Client: The target is the transcriptional regulator MntR from Treponema, or possibly one domain of it: MKISQITTENYLKAIVKFLSESDKEKITTGELAKLLHVTPGTATSMAKKLEKEKYIEYQNRIGCRLTEKGKKYGLNILRRHRLIETFLFQTLKMDGKNIHNEAENLEHAASDLLIDKIDKYLGHPKRDPHGAMIPRKNQKEYTCTDSSLDKVKCGIEYSISRLTGTDAQFEYYKTINLKLNSKIILQNKNEESGLAEIIIDGNKISCSTMILKNIFVEKIII

The starting binder is this nanobody: EVQLVESGGGLVKPGGSLRLSCAASGFTFSSNPMAWFRQAPGKEREFVSAIHAGGSTNYADSVKGRFTISRDNAKNSLYLQMNSLRAEDTAVYYCAAFVPPPPKPVERYWGQGTLVTVSS

Modelled complex:
């Protein structure tokens, strides 16, 4: 029994998302296990199945690389996910933590026809409600143009392009009015203490260096 | 253990006022962000207001000018003064703490909530 198309789709989506957001060409089975909350053994078993189905090229201990077939399929699922999230948020006015879960369920059931209609209805949006880029239909090359706040130079003002994190992190973002297109400066960070200072809306806020990895920024275009 | 206990909720007519309190224990109150959230029947919990250790405040647009958040670090207490209340302010109001800050991920704690009903 195929476990199935849903499981295959979740794995390929996770791989394409990871590779598009990093400098890496491959993902290890350990990294994949973390992303999907499964054991390393489960991730390895699934990687071998995906290789048999020609979605990836897998080398033990080295990791997985997407084939063109795998990339195309993974990008299509990621596109469905992000268009559905945008539709639920903008059109149906859903807010809060359930949008992601609904999109996870719907992305596997939706046809390409339905997704294309949603895309057209929304006006071909480039980014989802969290600022993540929406893959174009049949896109061959997909790369992120933003950087996480933990990788940028201190003292430079940026615009927030994307936010990720746990429900608690999103609730915390609201307490400091941190949202898409807000101006933010990483003032300093100290890896020893685990503390950073950011400036948002003119306010200096002390925060964990851990959340800097979940705040993505772009240079401000004058 | 972190404990947050809200009080001061009740029934009030439109245009009226209420003051909510939250007694906090089990963590270093003075060094942590504190917030109020609310949840109306059939809706998701939404942000109302926050106050940070340095005293800076933030308000949801829907309550700006009507609600005032404050804290008393000597009493480990958080307050929300709600004026000019409207029917849409009817909700269970929750006190929240964001603890411990570093180097760990953000953790959030809730109280049990206090009901505010704004009705004629």
């Amino acid at each position: 029994m195929k476990i199935s198309q849903i499981t295959t789709e979740n794995y390929l989506k996770a791989i394409v998302k990871f590779l598009s957001e990093s400098d890496k060409e491959k993902i290890t089975t350990g990294e994949l296990a973390k992303l999907l909350h499964v054991t390393p053994g489960t991730a390895t078993s699934m990687a071998k199945k995906l290789e048999k189905e020609k979605y990836i090229e897998y080398q033990n201990r080295i990791g997985c690389r997407l084939t063109e077939k795998g990339k195309k399929y993974g990008l299509n699922i990621l596109r469905r996910h992000r268009l559905i999230e945008t539709f639920l948020f903008q059109t149906l006015k859903m807010d809060g933590k359930n949008i992601h879960n609904e999109a996870e369920n719907l992305e596997h059931a939706a046809s390409d026809l339905l997704i294309d209609k949603i895309d057209k209805y929304l006006g071909h949006p480039k980014r989802d409600p969290h600022g993540a880029m929406i893959p174009r239909k049949n896109q061959k090359e997909y790369t992120c143009t933003d950087s996480s706040l933990d990788k940028v130079k201190c003292g430079i003002e940026y615009s927030i392009s994307r936010l990720t994190g746990t429900d608690a992190q999103f609730e915390y973002y609201k307490t400091i009015n941190l949202k898409l297109n807000s101006k933010i400066i990483l003032q300093n960070k100290n890896e020893e203490s685990g503390l950073a200072e950011i400036i948002i809306d003119g306010n200096k806020i002390s925060c964990s260096t851990m959340i800097l990895k979940n705040i993505f920024v772009e240079k401000i275009i004058i | 253990e972190v404990q947050l206990v809200e009080s001061g909720g009740g029934l009030v007519k439109p245009g009226g006022s209420l003051r909510l309190s939250c007694a906090a224990s089990g963590f270093t109150f003075s060094s942590n962000p504190m917030a109020w959230f609310r949840q109306a029947p059939g809706k998701e919990r939404e942000f109302v207001s926050a106050i940070h250790a340095g005293g800076s405040t933030n308000y949801a647009d829907s309550v700006k000018g009507r609600f005032t958040i404050s804290r008393d670090n000597a009493k480990n207490s958080l307050y929300l003064q709600m004026n000019s209340l409207r029917a849409e302010d009817t909700a269970v109001y929750y006190c929240a703490a964001f603890v411990p800050p570093p180097p760990k991920p953000v953790e959030r704690y809730w109280g049990q909530g206090t009901l505010v009903t704004v009705s004629s």

Where do they meet?

Consultant: Mainly along a helical stretch of the target, from A168 to I176. Nearby lie a strand running from N203 to S208, and residues S193 and G194. Numbering is sequential along each chain, not by an antibody scheme, so any number above 120 belongs to the target.

On the binder, F47, A50 and H52 gather around target T175, while F98 rests against E171, Y172 and T175. Binder R108 forms a salt bridge with E171, which W110 also contacts. All structures and binding changes here are computed predictions, not experimental observations.

Client: What does the first trial, F98N in CDR3, do?

Consultant: The predicted effect is strongly negative. Phenylalanine lies across target E171, Y172 and T175, whereas the asparagine variant cannot be placed reliably on the target. A small polar amide probably cannot replace the ring's broad nonpolar surface. The start remains the running best.

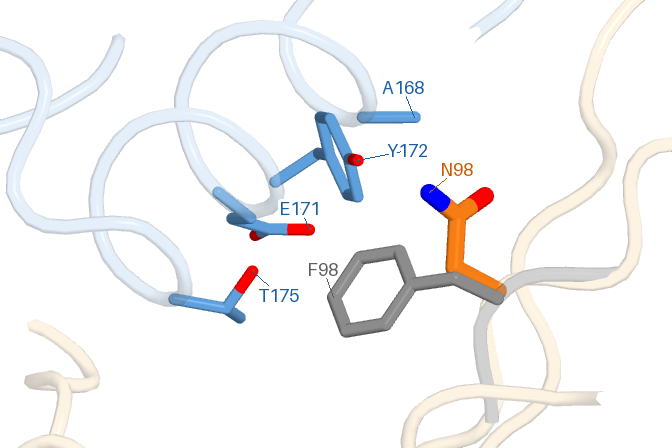
F98N near target E171, Y172 and T175, with the old side chain gray, the new one orange and target residues blue. Throughout, dashed lines are the polar contacts of just the one model drawn; only those that persist from model to model count as bonds in the text.

Client: And P100L, in the same loop?

Consultant: The modelled interaction gets stronger, making this the running best. Proline has no consistent partner, while leucine reaches target L195 and C207. Its longer hydrocarbon side chain plausibly extends the interface onto a nonpolar patch beside the helix.

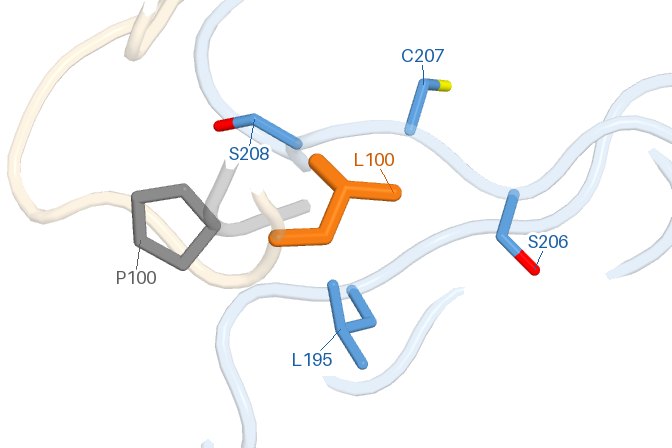
P100L beside target L195, S206, C207 and S208.

Client: What about H52F+F98L, in CDR2 and CDR3?

Consultant: The modelled interaction gets much weaker, so neither is kept. In the running best, H52 hydrogen-bonds to the backbone of target T175 and contacts T175, I176 and I205. The variant has no dependable bound structure. Phenylalanine's side chain cannot make that bond, and leucine offers less surface at 98, so either could be responsible.

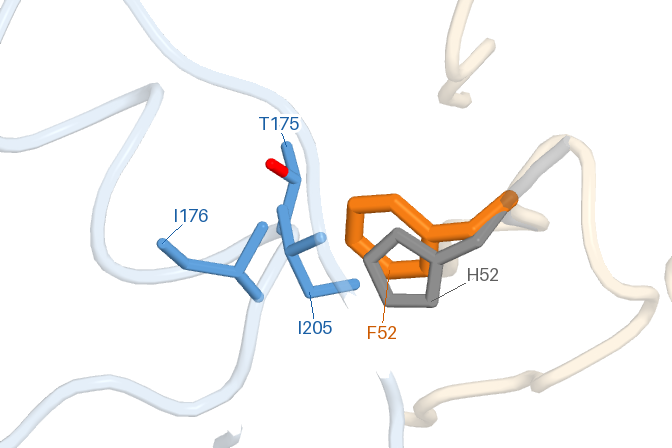
H52F beside target T175, I176 and I205.

Client: How does P101Y+P103F, replacing two CDR3 prolines, fare?

Consultant: Its predicted effect is positive, and both enter the running best. Position 101 goes from no steady contact to brushing target S208. Where P103 only grazes M210, F103 lies against S193 and G194 and hydrogen-bonds through its backbone to S208. Binder P105 loses its contacts with Q169, M210 and I211. Removing the rigid prolines may let the loop settle along the strand, though neither substitution can be credited alone.

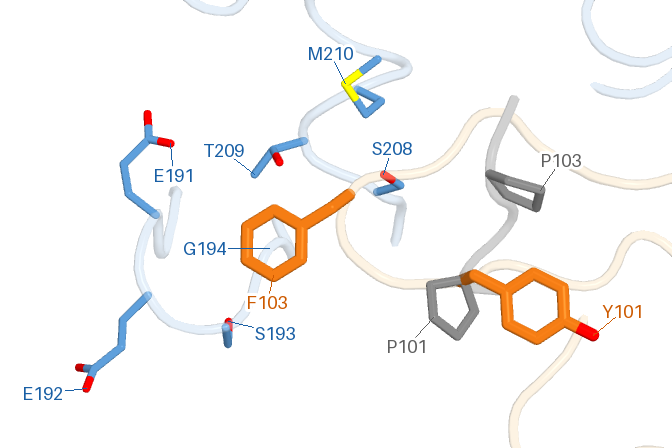
P101Y+P103F with target S193, G194, S208 and M210.

Client: What happens with N58T+F103S, in CDR2 and CDR3?

Consultant: The modelled interaction gets stronger. N58 hydrogen-bonds to the backbones of target K174 and T175; threonine keeps the T175 bond and also nestles against that residue. S103 gives up phenylalanine's contacts and merely skims M210. Elsewhere, binder H52 trades contact with I176 for T175, P102 leaves L195, and K104 loses a backbone bond to S208.

A closer fit around T175 may help, but the contacts do not clearly explain the gain. The running best now carries T58, L100, Y101 and S103.

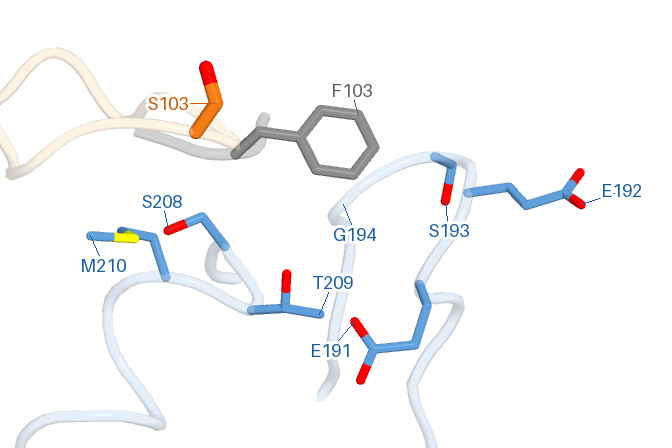
F103S with target S193, G194, S208 and M210.

Client: What does H52P+F98Y do to that design?

Consultant: It has a large negative predicted effect and is dropped. No trustworthy binding arrangement emerges. Proline cannot supply histidine's hydrogen bond to target T175, and tyrosine adds a hydroxyl where F98 meets the helix, perhaps without room or a polar partner. The trial does not separate these possibilities.

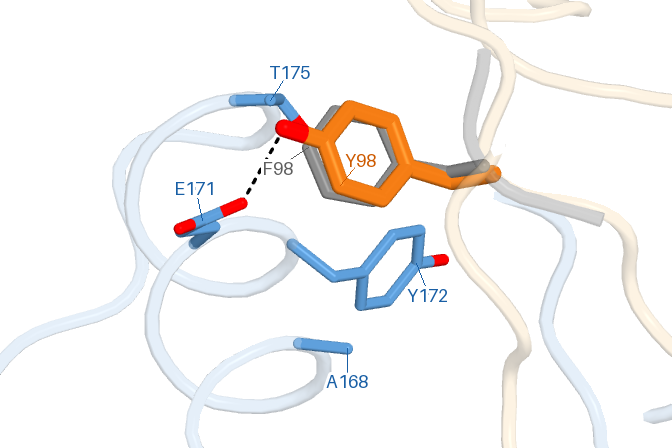
F98Y near target E171, Y172 and T175.

Client: And A50L+P105T, in CDR2 and CDR3?

Consultant: The modelled interaction becomes far weaker, leaving the running best unchanged. A50 sits against target T175 and P105 only grazes M210; the variant's contacts are too uncertain to describe. Leucine may crowd a space that suits alanine's methyl group, although losing the proline could also reshape CDR3.

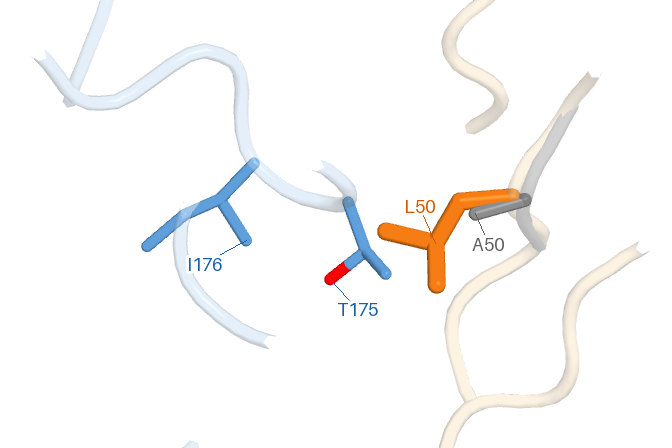
A50L beside target T175 and I176.

Client: How about two valines in CDR3, F98V+Y101V?

Consultant: The predicted effect is sharply negative, and both are discarded. Beforehand, F98 covers the target helix and Y101 bonds through its backbone to S208; afterward, the binder finds no convincing position. Valine may be too short to replace the ring at 98, and its branching could alter the backbone at 101.

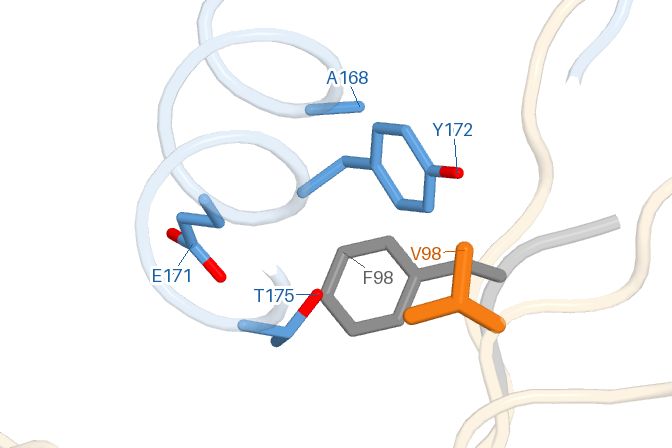
F98V near target E171, Y172 and T175.

Client: What comes of F98R+V106F, also in CDR3?

Consultant: A much weaker modelled interaction, so the running best stands. V106 normally contacts target A168 and Q169, beside the stretch F98 covers, and the variant yields no reliable complex. Arginine might seem a match for target E171, but binder R108 already pairs with it, and a flexible charged chain may replace a ring poorly. The bulk at 106 could also contribute.

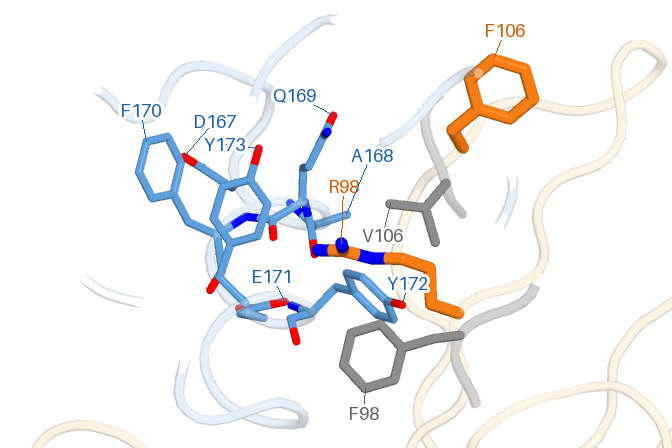
F98R+V106F with target A168, Q169, E171 and Y172.

Client: And F98Y+L100P?

Consultant: The predicted effect is heavily negative, and neither is retained. L100 contacts target Y172 and C207 in the running best, while the variant's placement is unresolved. Restoring proline undoes a substitution that helps on its own, so it probably explains part of the loss. Tyrosine's share remains unknown.

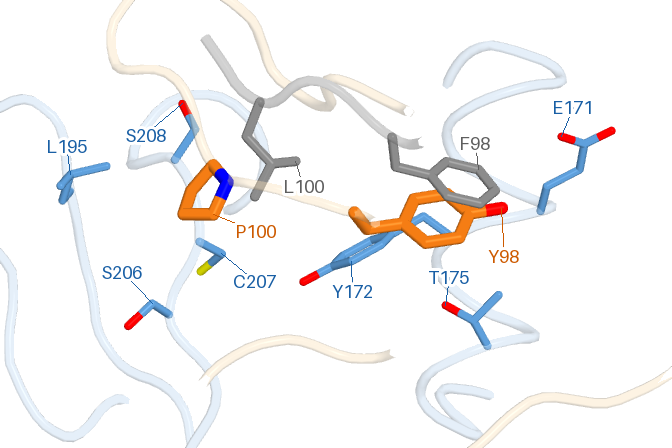
F98Y+L100P with target E171, Y172, T175 and C207.

Client: What about L100V+P102G, in the middle of CDR3?

Consultant: The modelled interaction gets weaker, so the pair is set aside. Valine keeps leucine's contacts with target Y172 and C207 and adds S208. Glycine exchanges proline's contact with G194 for a backbone bond to S208. Binder H52 gains I176, but Y101 loses its S208 bond and V106 leaves A168. A more flexible loop may cost more to order than the new contacts repay.

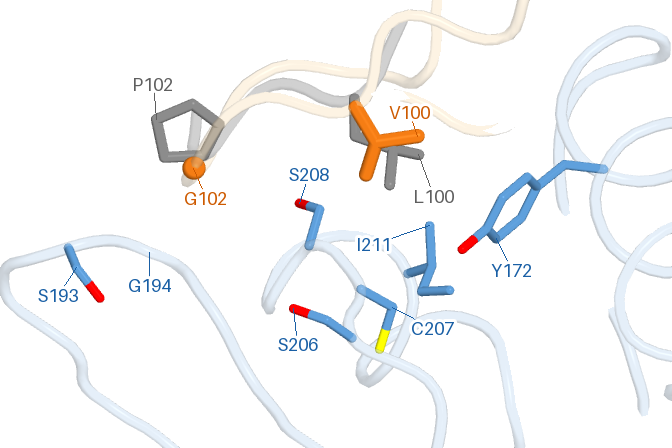
L100V+P102G with target Y172, G194, C207 and S208.

Client: How does Y101T+V106F compare?

Consultant: Its predicted effect is strongly negative, and the running best holds. T101 only brushes target S208, and binder K104 makes a backbone bond there instead. F106 keeps A168 and Q169 and reaches Y172, while L100 shifts from Y172 to S206. P102 loses G194, and H52 swaps its packing from T175 to I176. The larger ring may displace the loop, though threonine could share the blame.

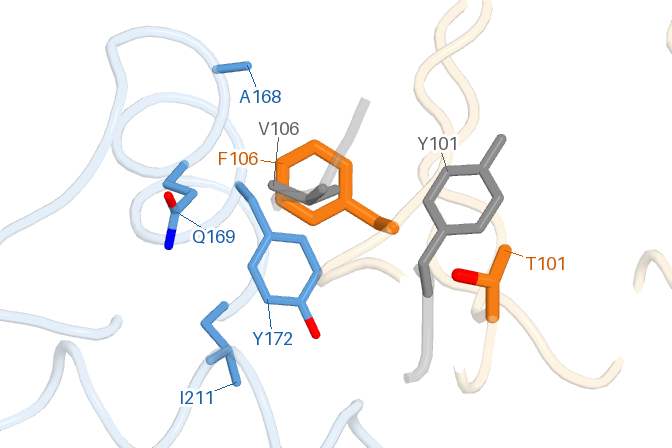
Y101T+V106F with target A168, Q169, Y172 and I211.

Client: And H52P+Y101R?

Consultant: The modelled interaction is far weaker, so neither carries forward. P52 hardly reaches target T175, losing histidine's hydrogen bond and I205 contact. Binder F47 and T58 also let go of T175. R101 skims S208 without the backbone bond. New contacts, T58 with N177, L100 with S208 and P102 with L195, apparently cannot offset the loosening around T175.

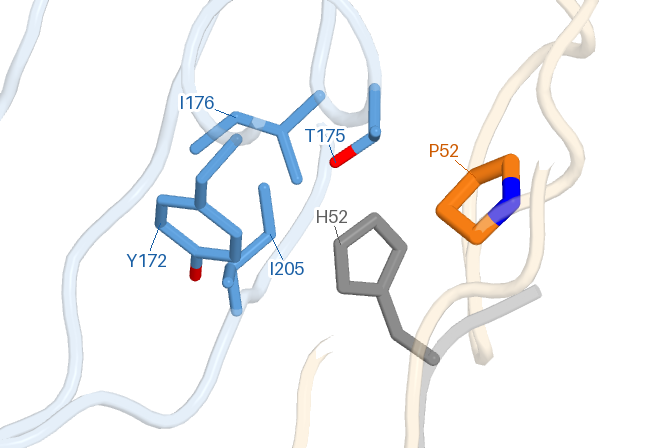
H52P beside target Y172, T175, I176 and I205.

Client: What does P33M+P102D, in CDR1 and CDR3, give?

Consultant: A large negative predicted effect, and the pair is dropped. P33 rests on target Y172 and P102 on G194, but the variant has no well-defined binding mode. Methionine may be too long, or aspartate may bring an unpaired charge to a close contact. Both also remove proline's backbone restraint.

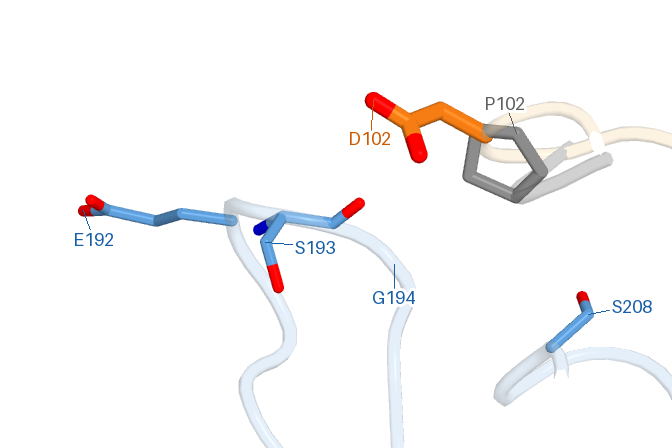
P102D near target E192, S193, G194 and S208.

Client: Which design is best overall?

Consultant: The one from the fifth trial, N58T+P100L+P101Y+P103S relative to the start. Its modelled interaction is much stronger than the start's, and its interface is predicted with confidence.

Its sequence is: EVQLVESGGGLVKPGGSLRLSCAASGFTFSSNPMAWFRQAPGKEREFVSAIHAGGSTTYADSVKGRFTISRDNAKNSLYLQMNSLRAEDTAVYYCAAFVLYPSKPVERYWGQGTLVTVSS

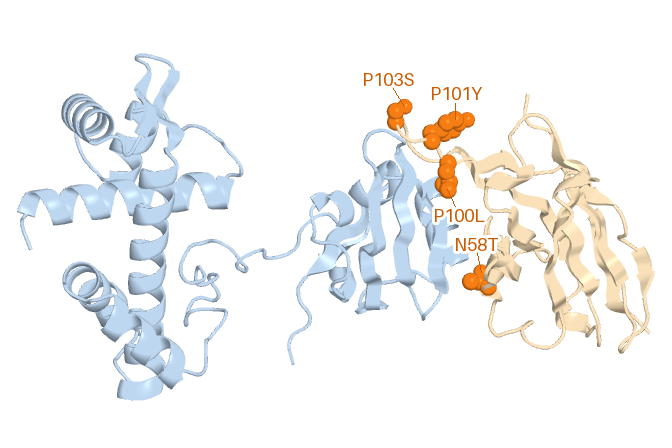
The whole final complex, target pale blue and binder pale orange, with side chains that differ from the start as orange spheres.

Client: So what does this target want from a binder?

Consultant: The predictions favor close nonpolar packing on the target helix, with binder F98 across E171, Y172 and T175, and L100 bridging Y172 and C207. Only those two positions are tested singly, so the remaining advice is less certain.

Around target T175, they favor an aromatic F47, a small A50, and hydrogen bonding from H52 and T58. Binder R108 and W110 supply charge and packing at E171, though, like F47, they are never varied. Binder P33 and V106 fit compactly against the helix, while Y101's backbone meets S208 and P102 meets G194. Position 103 does not appear to need a large side chain.

They argue against replacing F98 or H52, shortening L100, adding bulk at 50 or 106, or exchanging Y101 or the prolines at 33 and 102.